# Substitutions in a minibinder for a Bacillus thuringiensis helix-turn-helix domain-containing protein

Target sequence: MNIYEKSHKLSDSEFKRLIGVQRDTFEEMLQILRKAYAYIHQSRGRKSKLLIEEMLFVTLKYLRQYPTMKELAFEYNVAESTIHRTITWVEDILIRSRKFTLPSRKALVQSNSSIEYV

Starting binder: DEEERRRVDIMRDTIRREAPGNRDMVDRFEDAYDDFMRAVDDGDPDLVRKYREAVGFYYLEFLDWYFQNRQ

Predicted structure:
Amino acid sequence: MNIYEKSHKLSDSEFKRLIGVQRDTFEEMLQILRKAYAYIHQSRGRKSKLLIEEMLFVTLKYLRQYPTMKELAFEYNVAESTIHRTITWVEDILIRSRKFTLPSRKALVQSNSSIEYV
Amino acid sequence: DEEERRRVDIMRDTIRREAPGNRDMVDRFEDAYDDFMRAVDDGDPDLVRKYREAVGFYYLEFLDWYFQNRQ
Repeated sequence: MNIYEKSHKLSDSEFKRLIGVQRDTFEEMLQILRKAYAYIHQSRGRKSKLLIEEMLFVTLKYLRQYPTMKELAFEYNVAESTIHRTITWVEDILIRSRKFTLPSRKALVQSNSSIEYV
Repeated sequence: DEEERRRVDIMRDTIRREAPGNRDMVDRFEDAYDDFMRAVDDGDPDLVRKYREAVGFYYLEFLDWYFQNRQ
């Protein structure tokens, strides 16, 4: 059972304590990342070695607890460079967008439009 | 660690840009930010880790606020 499936066994308070954000916030972030990933792979061939939910868990853990990237690479059984690229990508989509070009939660639910990046 | 200083600077800039009217949230993050930068300048690895965890905690509190309030 992967870490995302395990997280469904947590209460909402346990989830917040372990992950650092509310479950609803995590799910909104995940939806945004899934849309961004689908858009990118519609146009490009590269696939991540991590599931998108794993990419988000890795990034939130790094932001909150600052483990080494080597520790994360060992935990997720991927190369350290994969961890670095993952964190960078998630941050670019969720955090570093200057205009927050990602649509609101309501817009994402009502529309399947792709999200553009710069 | 210059990469981590830059990453934390980006966090501060993001909070200032997106939550300017939430003075309590900005102040709490910036207190942790100041402690982190002081620890880095002093070269105290235990305090660097401690205050980086505080920075991370308040940044994730900001992310919760941001995604719940941008609807």

Every structure and binding outcome here comes from computation, not measurement.

## Q68G

Q: Binder Q68, in helix 3, hydrogen-bonds to target T25. Is predicted binding tighter or looser after Q68G?

A: Tighter, so this mutant becomes the template, the running best on which later substitutions are made. Glycine only grazes T25, while binder T14 gains contact with target I95 and binder Y59 with target L63. The lost bond seems dispensable.

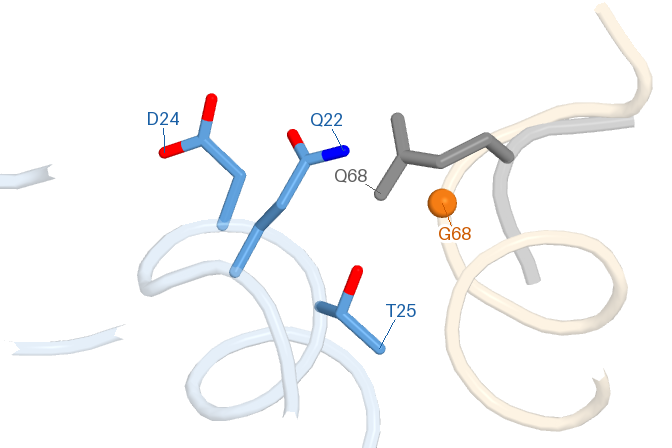
Q68G (old side chain gray, new residue orange) beside target Q22, D24 and T25 (blue). Only one of the repeated predictions is pictured each time, with dashes for its possible hydrogen bonds; the description keeps to bonds found in a majority of the models.

## E18A

Q: Binder E18, in helix 1, forms a salt bridge with target R98. Real talk, is E18A bad news for binding?

A: No, the prediction is neutral, and the template stays. Alanine finds no lasting partner, and binder E3 loses its hydrogen bond to target H84. The bridge apparently adds little.

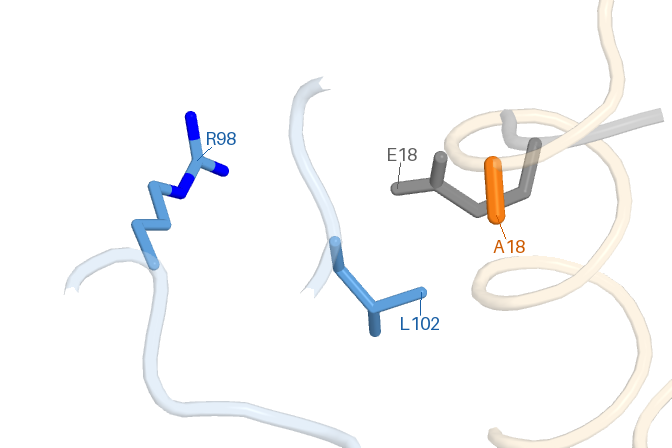
E18A with target R98 and L102.

## L60Y

Q: Binder L60, in helix 3, nestles against target G20, V21, L63 and R64. What does L60Y do to binding?

A: It greatly weakens predicted binding and is dropped. Tyrosine keeps most of those neighbors and hydrogen-bonds to the backbone of the target's own L60. Its larger, polar-tipped ring probably fits less well than leucine.

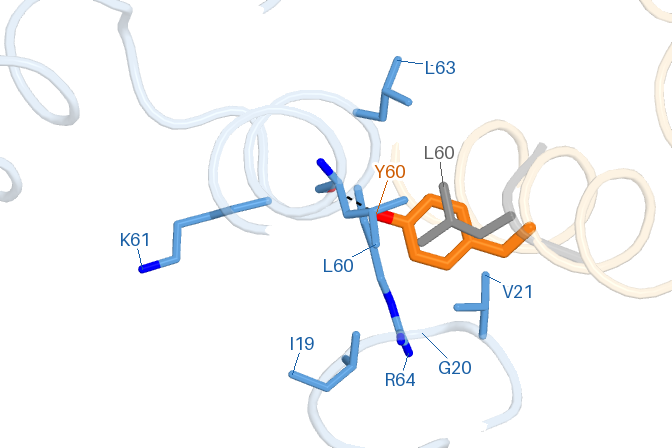
L60Y among target G20, V21, L60, L63 and R64.

## L60S

Q: Is L60S, which replaces that same well-surrounded binder leucine, an upgrade?

A: No, a large predicted downgrade, so leucine stays. The mutant cannot be placed reliably on the target. With both serine and tyrosine faring badly, the site likely needs a medium-sized hydrophobic side chain.

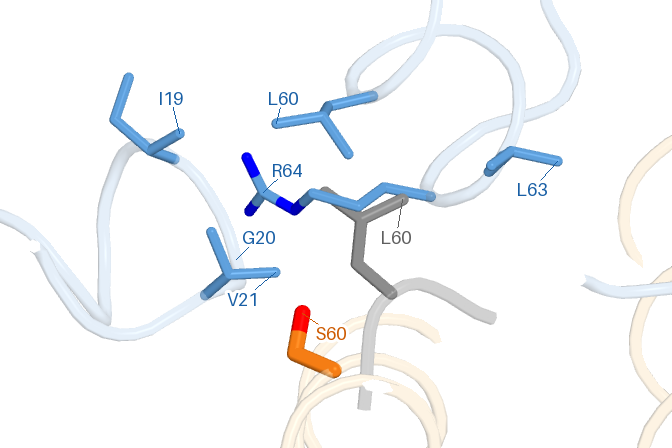
L60S with target G20, V21, L60, L63 and R64.

## Y59K

Q: Binder Y59, in helix 3, rests against target L63. Tighter or looser binding after Y59K?

A: Much looser in the model, so tyrosine stays. Lysine still meets L63 and adds a salt bridge to target E91, but the binder shifts, and its E4 and R7 lose packing against target Y66 and Y62, respectively. A charge pair seems a poor trade for a ring beside this hydrophobic surface.

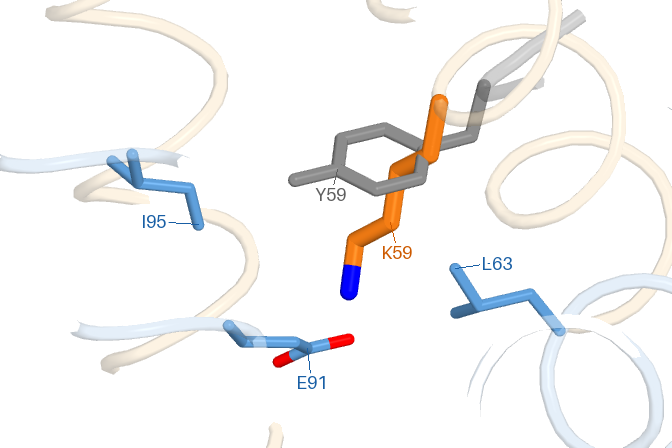
Y59K near target L63, E91 and I95.

## E53K

Q: Binder E53, in helix 3, only brushes target R64. Real talk, is E53K bad news for binding?

A: No, good news: predicted binding rises, and this mutant is the new template. Lysine lies against target Q65. As the binder repositions, its R7 hydrogen-bonds to target T88, while its R52 loses a bond to the target L63 backbone. Better packing may explain the gain, since no new salt bridge appears.

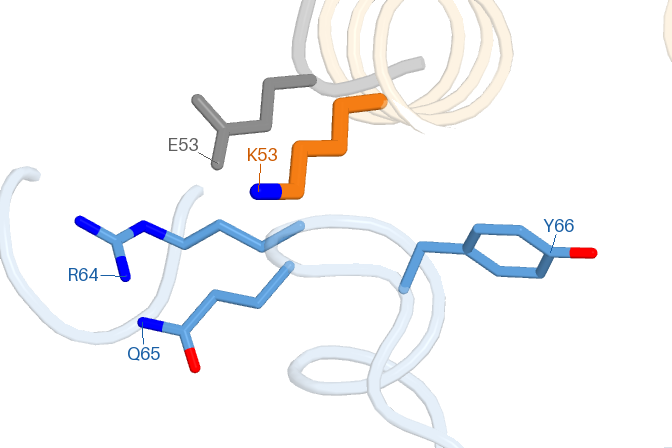
E53K beside target R64, Q65 and Y66.

## E4A

Q: Binder E4, in helix 1, hydrogen-bonds to target Y62 and leans on both Y62 and Y66. What does E4A do to binding?

A: Nothing notable; predicted binding holds steady, and the template is unchanged. Alanine hardly reaches Y66, suggesting that the glutamate's contacts are optional.

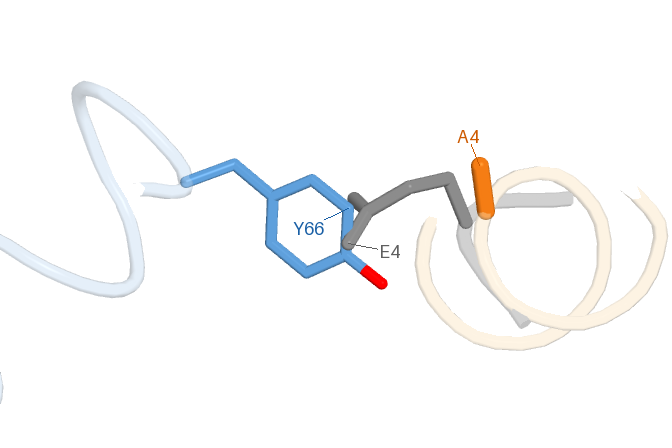
E4A near target Y66, with the old binder overlaid on the new pose.

## R52K

Q: Binder R52, in helix 3, lies against target Y66. Is R52K an upgrade?

A: No, a steep predicted downgrade, and it is discarded. Lysine still touches Y66, but binder E4 and R49 lose contacts with that residue, and binder K53 leaves target Q65. Positive charge alone appears insufficient.

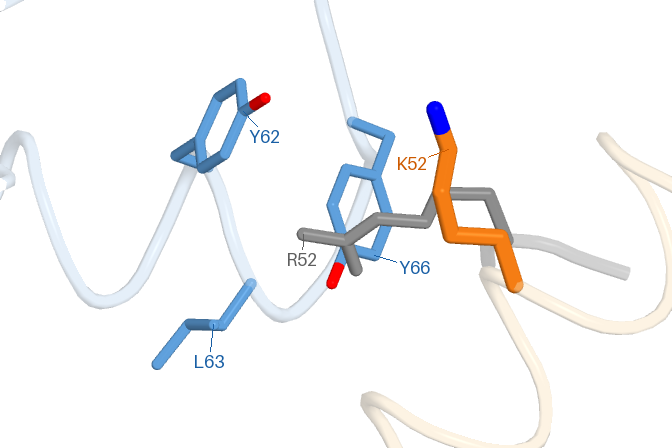
R52K with target Y62, L63 and Y66.

## R52N

Q: Tighter or looser binding after R52N, which puts a short amide in place of the binder arginine beside target Y66?

A: Far looser by prediction, so arginine remains. Asparagine also reaches Y66, but the binder moves, breaking the hydrogen bonds from its E3 and E4 to target H84 and Y62. Arginine's length and flat tip may help seat the binder.

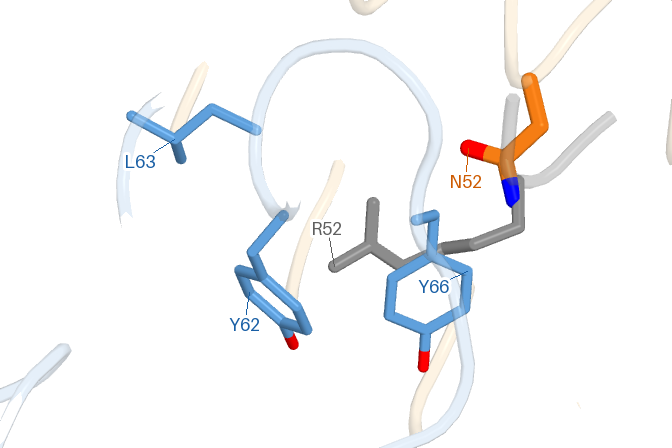
R52N with target Y62, L63 and Y66.

## E3R

Q: Binder E3, in helix 1, sits against target H84 and hydrogen-bonds to it. Real talk, is E3R bad news for binding?

A: Yes, predicted binding suffers, and glutamate stays. Arginine scarcely meets H84. The histidine may prefer an acidic neighbor, though the E18A mutant loses the same hydrogen bond without evident cost.

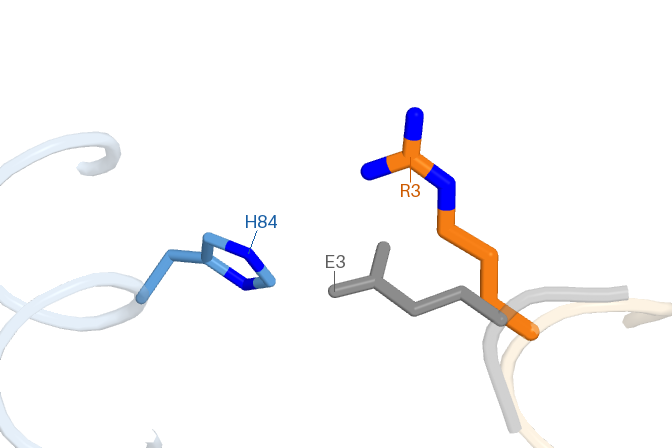
E3R beside target H84.

## G56Y

Q: Binder G56, in helix 3, makes only glancing contact with target L63. What does G56Y do to binding?

A: It sharply weakens modelled binding and is set aside. The ring presses against target L63 and Y66, but the binder shifts and its E4 loses hold of target Y62. There is probably too little room for such bulk.

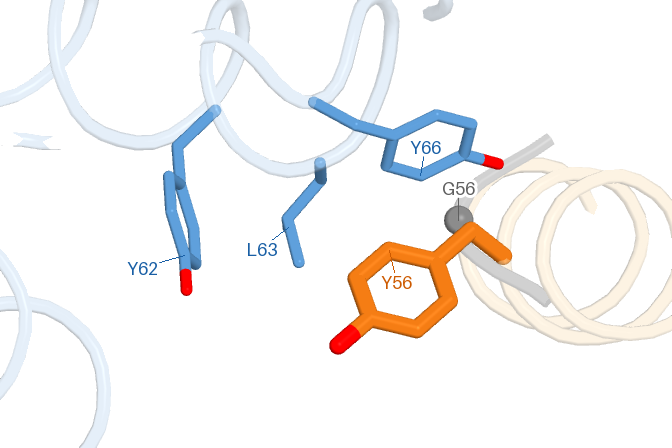
G56Y among target Y62, L63 and Y66.

## T14F

Q: Binder T14, in helix 1, just skims target I95 in the current template. Is T14F an upgrade?

A: Yes, a predicted upgrade, and it becomes the template. Phenylalanine covers target L94 and I95, and binder R17 gains a hydrogen bond to the I95 backbone. The ring likely buries hydrophobic surface that threonine cannot reach.

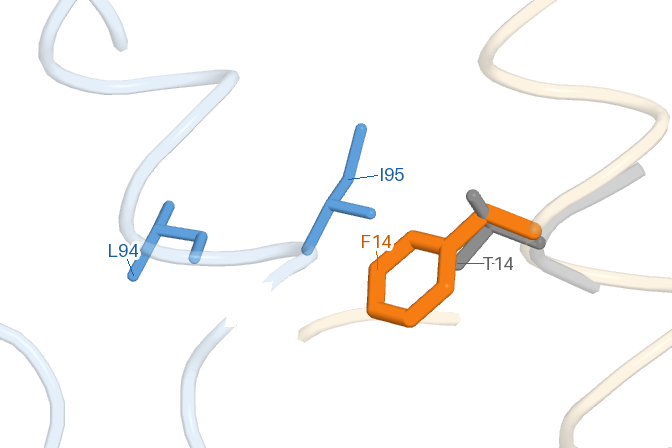
T14F beside target L94 and I95.

## I10V

Q: Binder I10, in helix 1, lightly touches target I95. Tighter or looser binding after I10V?

A: Neither, really, in the prediction, so isoleucine stays. Valine makes the same faint contact, and the missing carbon seems unimportant.

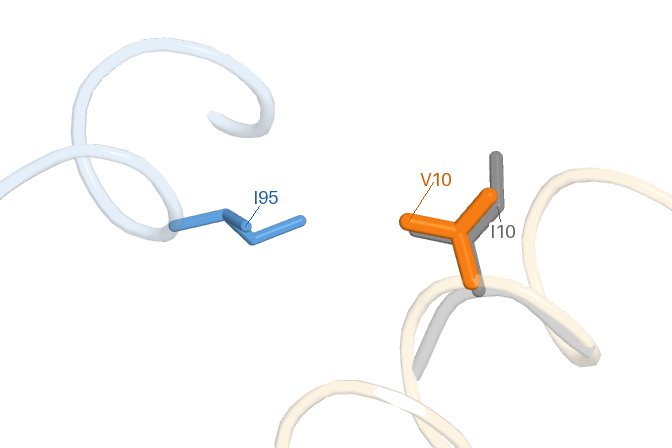
I10V near target I95.

## R52M

Q: Binder R52 still lies against target Y66. Real talk, is R52M bad news for binding?

A: Yes, predicted binding falls, though less than with lysine or asparagine in their comparisons, and arginine is kept. Methionine maintains the Y66 contact, while binder E4 loses packing against target Y62. All three replacements touch Y66, so contacts alone leave the preference unexplained; arginine's flat guanidinium group may suit the ring best.

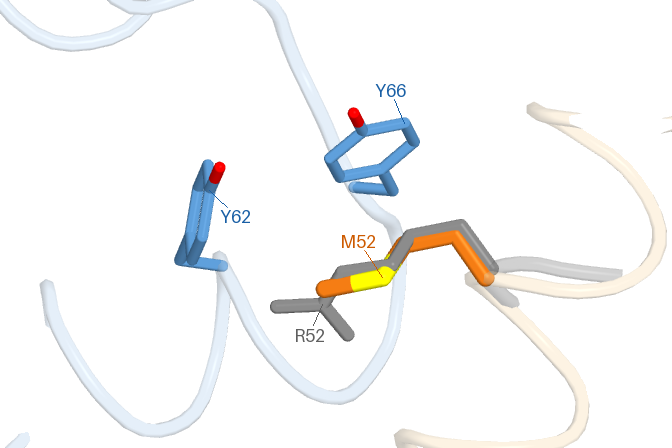
R52M with target Y62 and Y66.

## L63V

Q: Binder L63, in helix 3, has only slight contact with target T25 and the target's own L63. What does L63V do to binding?

A: It weakens predicted binding severely, so leucine stays. Valine meets target M29, but the binder shifts, pulling its F14 off target L94 and its F67 off target S97. Shorter and branched near the backbone, valine may seat this helix poorly.

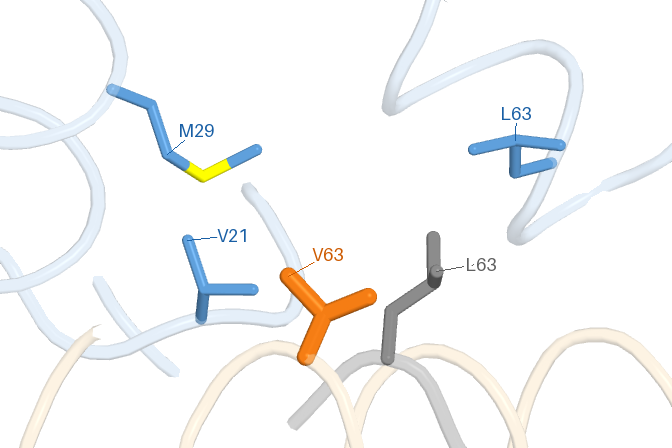
L63V among target V21, M29 and L63.

## E4W

Q: Binder E4 contacts target Y62 and Y66, with a hydrogen bond to Y62. Is E4W an upgrade?

A: No, a large predicted downgrade, and it is not kept. Tryptophan retains those contacts and adds target L63, but binder F14 leaves target L94 and the bridge from binder E18 to target R98 breaks. Since alanine is tolerated, bulk that disturbs helix 1 is the likely problem.

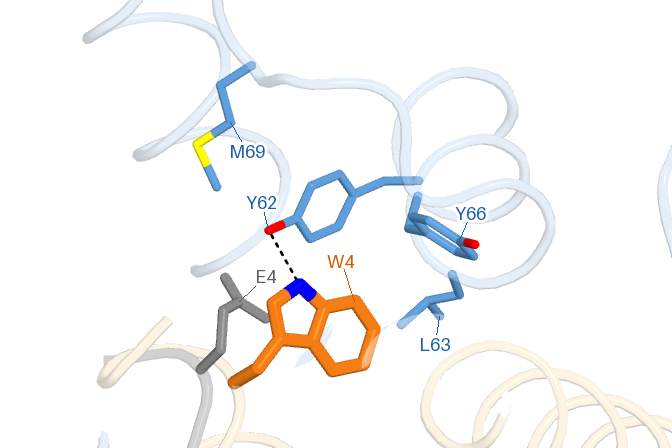
E4W among target Y62, L63, Y66 and M69.

## The final design: Q68G, E53K and T14F

The best design carries these three substitutions. It is predicted to bind far better than the starting binder, with a confidently modelled interface.

Final binder: DEEERRRVDIMRDFIRREAPGNRDMVDRFEDAYDDFMRAVDDGDPDLVRKYRKAVGFYYLEFLDWYFGNRQ

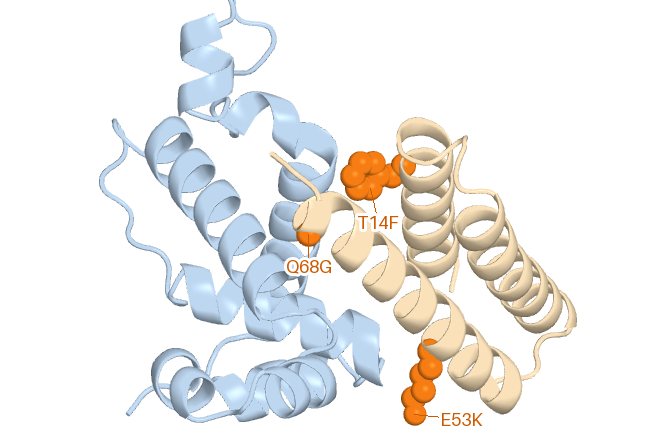
The final complex, with the target pale blue, the binder pale orange and the substituted side chains as orange spheres.

## What this target wants

The predictions favor well-fitted hydrophobic side chains: binder L60 against target V21, L63 and R64, binder Y59 against target L63, and binder F14 over target L94 and I95. They also favor leucine over valine at binder position 63.

Around target Q65 and Y66, they prefer lysine at binder position 53 and specifically arginine at 52. Glutamate beats arginine at binder position 3, opposite target H84, and glycine beats glutamine at 68. Binder E4 and E18 can each become alanine with little predicted change.

Other contacts are modelled but untested by substitution. Binder F67 lies against target M29, I32 and L94, binder E61 and D64 pair with target K16, and binder R7 pairs with target E91.

The predictions argue against large rings at binder positions 4, 56 and 60, serine at 60 and lysine at 59. An added contact is a poor bargain when it unsettles the rest of the interface.